The binder, an antibody Fv, covers a mostly helical surface formed by the two ends of an archaeal DUF86 domain-containing protein. Leucine, isoleucine and alanine side chains lie there among many glutamates and a few basic residues.

Target: MGLEIIDKLEMLEEYINNLRELQQHSLEELANDYVLRGAVERYMQVSLECMLDIGEMIISMERIKRPDAYKEIFRTLGENGILPEAFARKLEPAAGFRNVLVHMYAKVDLERLYDNLQKGVEDMELYLEYIARYLAGKED

Starting antibody: VH: EVQLVESGAEVKKPGSSVKVSCKASGYNFKYASTHWVRQAPGQGLEWMGGIILHRGTTYYAQKFQGRVTITADESTSTAYMELSSLRSEDTAVYYCARQLVALPAGFGVWGQGTTVTVSS VL: QSALTQPASVSGSLGQSVTISCTGTSSNIGGNGRVSWYQQHPGKAPNLMIYEHIRPSGVSNRFSGSKSGNTASLTISGLQAEDEADYYCSSEAGKNIYVFGGGTKLTVL

The predicted pose of the binder on its target:
Amino acid sequence: MGLEIIDKLEMLEEYINNLRELQQHSLEELANDYVLRGAVERYMQVSLECMLDIGEMIISMERIKRPDAYKEIFRTLGENGILPEAFARKLEPAAGFRNVLVHMYAKVDLERLYDNLQKGVEDMELYLEYIARYLAGKED
Amino acid sequence: EVQLVESGAEVKKPGSSVKVSCKASGYNFKYASTHWVRQAPGQGLEWMGGIILHRGTTYYAQKFQGRVTITADESTSTAYMELSSLRSEDTAVYYCARQLVALPAGFGVWGQGTTVTVSS
Amino acid sequence: QSALTQPASVSGSLGQSVTISCTGTSSNIGGNGRVSWYQQHPGKAPNLMIYEHIRPSGVSNRFSGSKSGNTASLTISGLQAEDEADYYCSSEAGKNIYVFGGGTKLTVL
């Protein structure tokens, strides 16, 4: 469990670094480059999935009742003191956005994708920081 | 309380070695990396290297490669830095610092510094 | 010779703002190396003030960081007497390798 969750944290950190690089592009570049847009969509999706997986692993490790739906994972972390409750609440819409990315037969709203890229990476970094601090504060 | 406590000041002769310890408390030592940064009198900060416990690996600044050895003892939550073949220009304050795992979030917790003086 | 270039000194009056620059190369800041800023008062250990644009818990919102190309900047608004200190930038310079700037002495007039 401990080594497995560290591996997930390192995966998330790598995904976040890739998103930070992608953030350097403009909305116009995203509109005109389908390869760039595809990369943004994919890395947003896998980062959100990794965050949810990490949350689920902590819920299991702490023997907290597993929620019925992915959208409840961040809330459960907040209710159990793993994340600040206000921050956990801020993250709740991210599960919904992950569902939008997964179900893309039509084009994702480009402005929404760009906005989530520009604003979301900081929240992903903060999530990683809260989890890393939680683990560092735990007794074995 | 999260803290790093370093060993006491040392006075050394040229050509000898010094080993500085850094005792961690208030956190799980294995979920962090420990780094060493020195500062010569009137000079700036200089990163020497670090140890990443969960991978069991060390990294060194090229300038110190071959002279510095960084180790850790997880059972005592203590990191060590040994600098060999000391010269007068190695006179400095040696700091240890913590970086959380999987997050290059800078060096957020520092030891108090260990003064090492190299003189004949 | 520092891998990152900072001005040797900057000054500002109480209540004003100052900006301290930190310029690197494509092997560090320009290569998406993450940047940190440290404050150091005489005789004390450095204190982390900023990593990238994020303030650690307990650091005043008067401190902010930004980065563009090869250059990172630390901005301190509403200068106070206790801000008088040395300031260092640091950047990743490859995986698990770090470099520091030469330091900037801030004088509060």
């Amino acid at each position: 469990m401990g080594l497995e969750i560290i591996d997930k944290l390192e995966m998330l950190e790598e995904y976040i670094n890739n998103l930070r690089e992608l953030q350097q592009h403009s909305l116009e570049e995203l509109a005109n480059d389908y390869v760039l847009r595809g990369a943004v969509e994919r890395y947003m999706q896998v980062s959100l999935e990794c965050m949810l997986d990490i949350g689920e692993m902590i819920i299991s490790m702490e023997r907290i009742k597993r929620p019925d739906a992915y959208k409840e994972i961040f809330r459960t972390l907040g209710e159990n003191g793993i994340l600040p409750e206000a921050f956990a609440r801020k993250l709740e819409p991210a599960a919904g956005f992950r569902n939008v990315l997964v179900h893309m037969y039509a084009k994702v709203d480009l402005e929404r994708l760009y906005d989530n890229l520009q604003k979301g990476v900081e929240d992903m970094e903060l999530y990683l920081e809260y989890i890393a601090r939680y683990l560092a504060g735990k007794e074995d | 309380e999260v803290q790093l406590v370093e060993s006491g000041a040392e006075v050394k002769k040229p050509g000898s070695s010094v080993k500085v310890s850094c005792k961690a408390s208030g956190y799980n030592f294995k979920y962090a990396s420990t780094h060493w940064v020195r500062q010569a009198p009137g000079q700036g900060l200089e990163w020497m290297g670090g140890i990443i416990l969960h991978r069991g690996t060390t990294y060194y600044a090229q300038k110190f490669q071959g002279r510095v050895t960084i180790t850790a003892d997880e059972s005592t939550s203590t990191a060590y830095m040994e600098l060999s073949s000391l010269r007068s220009e190695d006179t400095a304050v040696y700091y240890c610092a913590r970086q959380l795992v999987a997050l290059p979030a800078g060096f957020g917790v520092w030891g108090q510094g260990t003064t090492v003086t190299v003189s004949s | 010779q520092s891998a990152l270039t900072q001005p040797a000194s900057v000054s500002g009056s109480l209540g004003q703002s100052v900006t301290i620059s930190c310029t690197g190369t494509s092997s560090n800041i320009g290569g998406n190396g993450r940047v940190s800023w440290y404050q150091q008062h005489p005789g004390k250990a450095p204190n982390l003030m900023i990593y990238e644009h994020i303030r650690p818990s307990g650091v005043s919102n008067r401190f902010s960081g930004s980065k563009s190309g090869n250059t990172a900047s630390l901005t301190i608004s509403g200068l106070q007497a206790e801000d008088e200190a040395d300031y260092y930038c640091s950047s990743e310079a490859g995986k698990n390798i770090y470099v520091f700037g030469g330091g900037t002495k801030l004088t509060v007039l």

Nothing here is measured: the structures are predicted, and every outcome is inferred from them. Antibody residues carry H: for the heavy chain or L: for the light, and target residues have no prefix. Numbering runs sequentially along each chain, and the starting antibody is the first running best.

What happens when H:Y27T and L:Y51F are made together? H:Tyr27, in CDR-H1, only grazes Ala136, while the framework residue L:Tyr51 lies against Glu129 and hydrogen-bonds to it.

Prediction: Computed binding goes down sharply, and neither substitution is kept. The complex cannot be modelled reliably. Phenylalanine lacks the hydroxyl for the Glu129 bond and threonine removes an aromatic ring, but their effects cannot be separated.

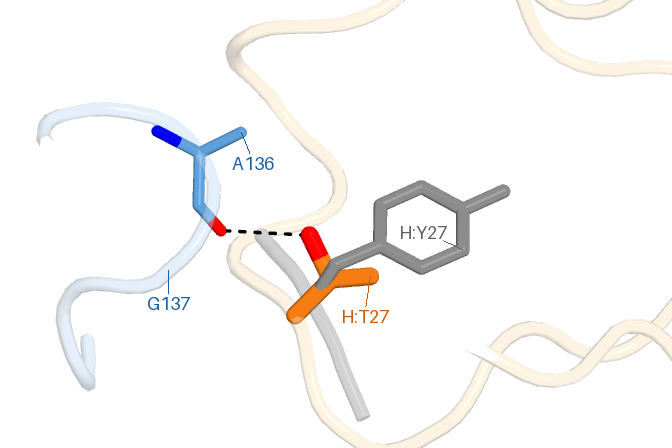
H:Y27T near Ala136 and Gly137, with the old side chain gray, the new one orange and target residues blue. These views use one predicted model apiece and draw its polar contacts as dashes; the text counts only contacts that most of the models share.

H:Leu100, in CDR-H3, rests against Ala132 and Arg133 on the target's C-terminal helix. How does H:L100V fare?

Prediction: This candidate ranks far lower than the running best. It has no dependable pose, but valine, shorter and branched nearer the backbone, may fail to reach the helix.

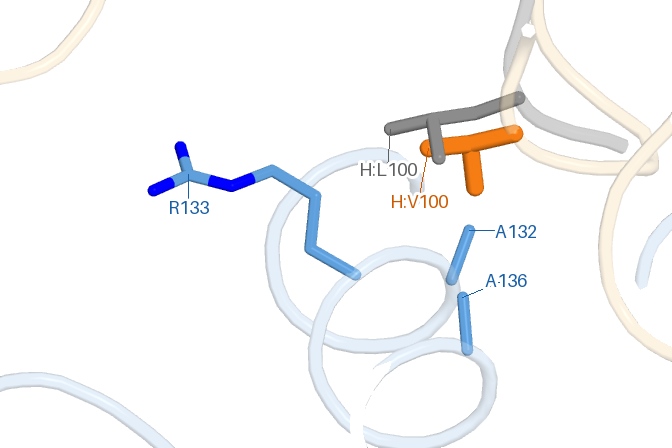
H:L100V beside Ala132, Arg133 and Ala136.

What does H:L100Y do, offering Ala132 and Arg133 an aromatic ring in place of that leucine?

Prediction: The substitution is predicted to be strongly deleterious. Its contacts are uncertain, though the rigid ring may be too bulky for the space leucine occupies.

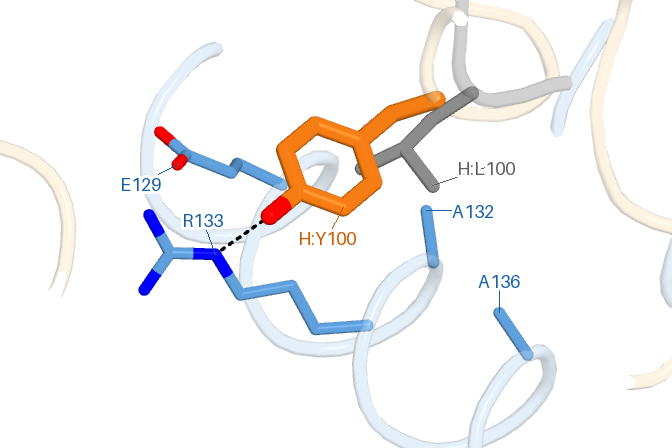
H:L100Y with Glu129, Ala132, Arg133 and Ala136.

H:Tyr27 makes only glancing contact with Ala136. What follows from H:Y27Q alone?

Prediction: Computed binding goes down, so the starting antibody remains the running best. No trustworthy pose emerges, and so faint a contact hardly explains the loss. The ring may instead help to shape CDR-H1.

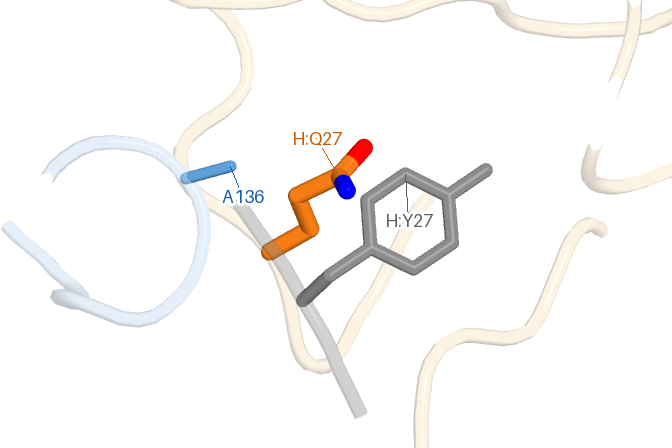
H:Y27Q next to Ala136.

In CDR-H1, H:Lys30 forms a salt bridge with Asp140, the target's last residue. How does H:K30L compare?

Prediction: It ranks far higher and becomes the running best. H:Leu30 settles against Leu3, while elsewhere L:Asn32 gains a hydrogen bond to Arg20 and L:Ile54 meets Leu126. Covering a nonpolar helix residue plausibly outweighs a salt bridge to a chain end that may be mobile, although the light-chain contacts could also contribute.

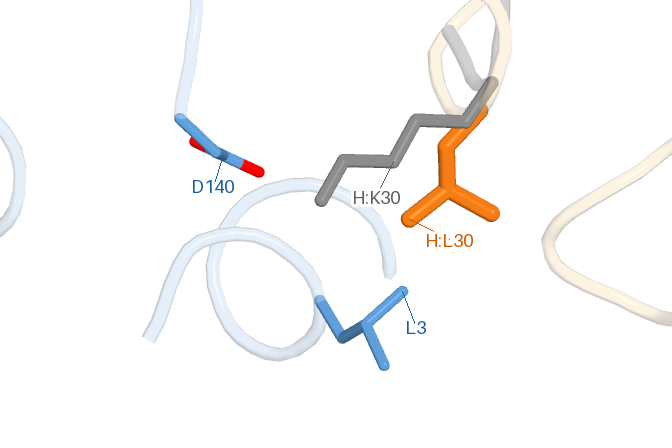
H:K30L with Leu3 and Asp140.

L:Asn32, in CDR-L1, now hydrogen-bonds with Arg20, partly through the backbone. What is the effect of L:N32S?

Prediction: The change is predicted to be deleterious, and asparagine stays. Serine keeps no lasting contact with the target, probably because its shorter side chain cannot span the gap.

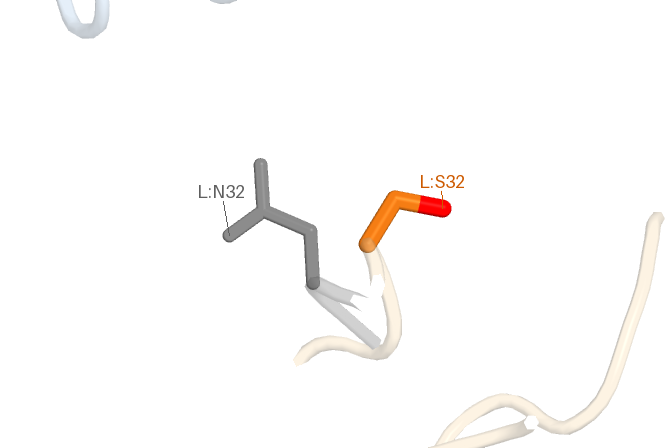
L:N32S, with the old binder laid onto the new pose.

In CDR-H3, H:Leu100 contacts Ala132 and Arg133, and H:Leu103 leans on Glu129. Where does a candidate with H:L100F and H:L103Y rank?

Prediction: It ranks far lower, with no reliable placement on the target, and both substitutions are dropped. Two rings may crowd the loop against the helix, but neither can be blamed individually.

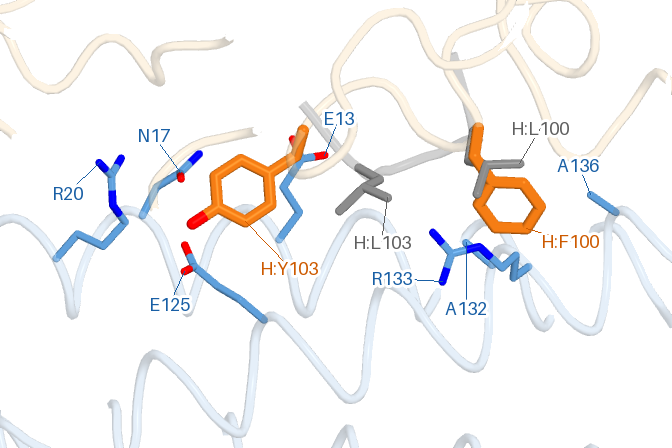
H:L100F and H:L103Y laid onto the earlier design's pose, with Glu13, Asn17, Arg20, Glu125, Ala132, Arg133 and Ala136.

H:Asn28, in CDR-H1, touches Ala136, shares a backbone-to-backbone hydrogen bond with it, and also hydrogen-bonds to Asp140. What comes of H:N28Y?

Prediction: It is predicted to be roughly neutral and is not carried forward. Of these contacts, tyrosine keeps only the backbone bond. Elsewhere H:Leu30 reaches Ile6 and H:Tyr31 bonds to the backbone of Gly2, while L:Ile54 loses Leu126. Gains and losses may cancel, or the backbone bond may be what matters most here.

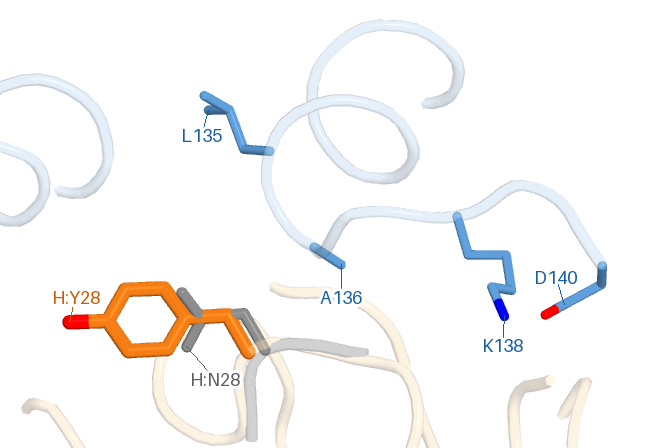
H:N28Y among Leu135, Ala136, Lys138 and Asp140.

H:L100N replaces the leucine lying on Ala132 and Arg133 with a polar side chain of similar shape. How does computed binding respond?

Prediction: Computed binding goes down steeply, leaving the running best unchanged. The new contacts cannot be assigned, but an amide would probably pay a price for shedding water against alanine and the hydrocarbon stretch of arginine.

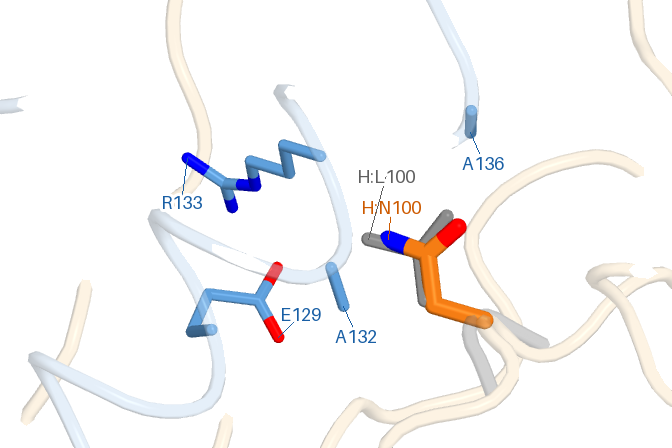
H:L100N near Glu129, Ala132, Arg133 and Ala136.

L:Ile54, in CDR-L2, sits against Leu126. What happens with L:I54R?

Prediction: Computed binding goes up, and L:I54R joins H:K30L in the running best. The arginine only brushes Glu122, Leu126 and Glu129, while H:Ala102 gains contact with Glu13. Such light contacts explain little, but a positive charge probably suits this acidic stretch of helix.

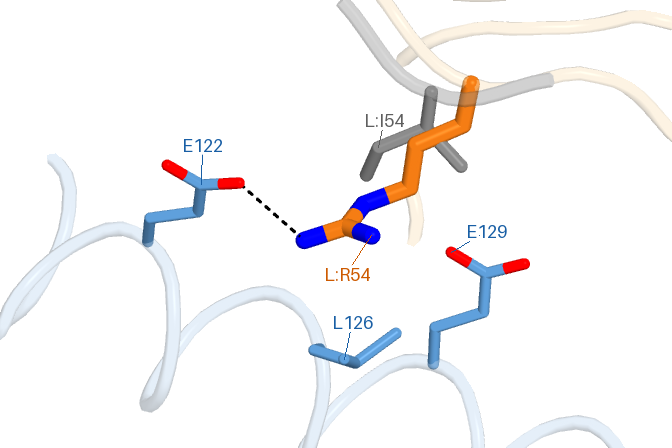
L:I54R beside Glu122, Leu126 and Glu129.

H:Tyr27 skims Ala136, and H:His54, in CDR-H2, lies against Ile6 and Glu10 with a hydrogen bond to the latter. How do H:Y27I and H:H54K perform together?

Prediction: The pair ranks far lower and is set aside. H:Ile27 still skims Ala136, whereas H:Lys54 lies along Gly2, Leu3 and Ile6 without bonding to Glu10. H:Ala102 loses Glu13, and H:Arg98 is no longer near the like charge of Arg133. Losing the Glu10 bond, the H:Tyr27 ring or both could account for the drop.

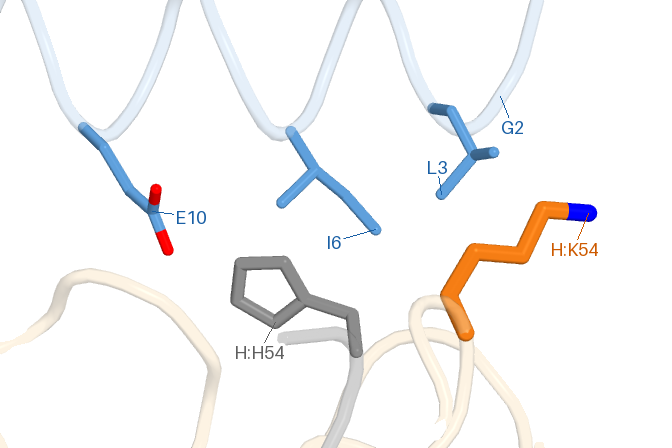
H:H54K with Gly2, Leu3, Ile6 and Glu10.

H:Tyr31, in CDR-H1, contacts Gly2, Ile6 and Leu135, and H:Leu103 rests on Glu129. What results from combining H:Y31M and H:L103V?

Prediction: The combination is predicted to be beneficial, and both enter the running best. H:Met31 nestles among Met1, Ile6, Ala132, Leu135 and Ala136, H:Val103 keeps the Glu129 contact, and H:Ala102 gains Leu128. Flexible methionine may fit this nonpolar patch more closely, and the smaller valine may let CDR-H3 settle, but neither is tested alone.

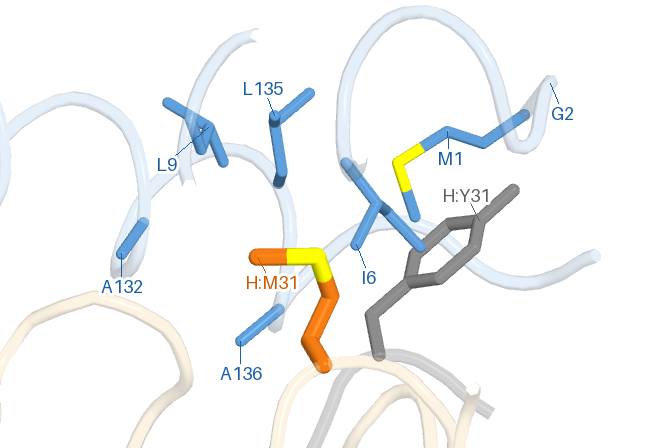
H:Y31M among Met1, Gly2, Ile6, Leu9, Ala132, Leu135 and Ala136.

H:Gly108, in CDR-H3, has no persistent contact with the target. What does H:G108D change?

Prediction: Computed binding stays about level, and glycine is retained. The aspartate forms a salt bridge with Arg133, whose value may be offset by the cost of stripping water from the charges or by a change in loop shape.

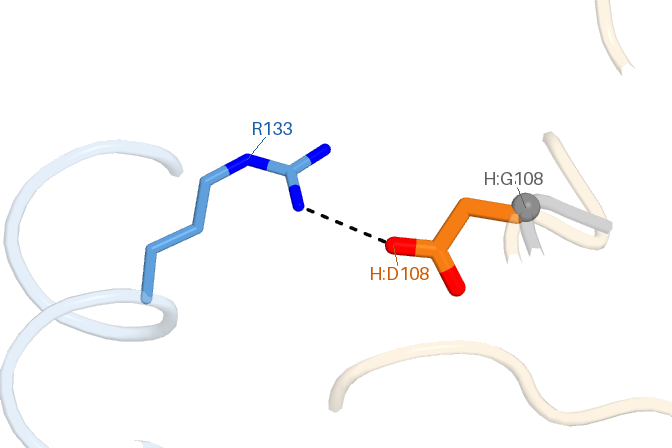
H:G108D next to Arg133.

In the running best, H:Leu100 lies against Arg133. How does H:L100D fare, placing an acid beside that base?

Prediction: The candidate ranks far lower and yields no credible pose. As with asparagine, the likely difficulty is the loss of a fitted nonpolar contact, which an opposite charge does not appear to replace.

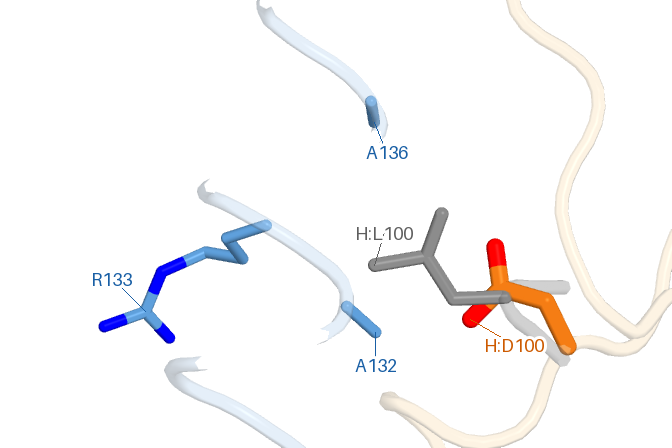
H:L100D with Ala132, Arg133 and Ala136.

The best design overall carries H:K30L, H:Y31M, H:L103V and L:I54R, and ranks far higher than the start. Its interface is modelled with confidence, and in it L:Arg54 forms a salt bridge with Glu129.

Final antibody: VH: EVQLVESGAEVKKPGSSVKVSCKASGYNFLMASTHWVRQAPGQGLEWMGGIILHRGTTYYAQKFQGRVTITADESTSTAYMELSSLRSEDTAVYYCARQLVAVPAGFGVWGQGTTVTVSS VL: QSALTQPASVSGSLGQSVTISCTGTSSNIGGNGRVSWYQQHPGKAPNLMIYEHRRPSGVSNRFSGSKSGNTASLTISGLQAEDEADYYCSSEAGKNIYVFGGGTKLTVL

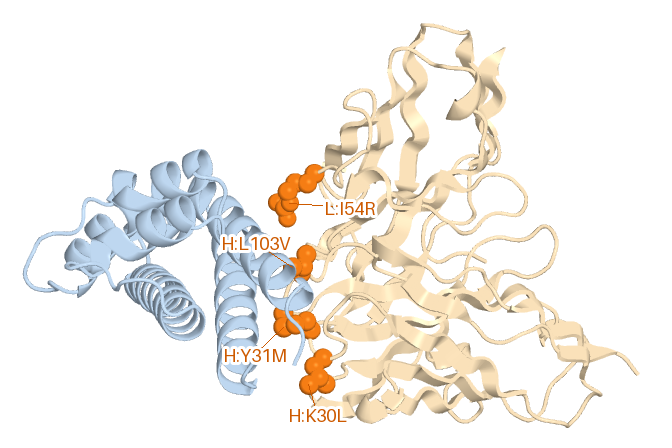
The final complex, with the target pale blue, the binder pale orange and the side chains that differ from the start as orange spheres.

The predictions favor nonpolar side chains where the target's terminal helices meet: leucine at H:30, and methionine at H:31 together with valine at H:103. At H:100 they favor leucine over every smaller, aromatic, polar or acidic alternative tried, suggesting a need for both its shape and its hydrophobicity.

Around that core, they favor polar partners, with L:Asn32 reaching Arg20 and L:Arg54 facing the glutamates. H:His54 and H:Arg55 engage Glu10 and L:Tyr51 bonds to Glu129, though none of these three is tested in isolation. The predictions argue against shortening L:Asn32 or replacing H:Tyr27 merely because it makes little contact. They also give no reason to chase every salt bridge: the one from H:Lys30 is dispensable, and the one from H:Asp108 brings no clear gain.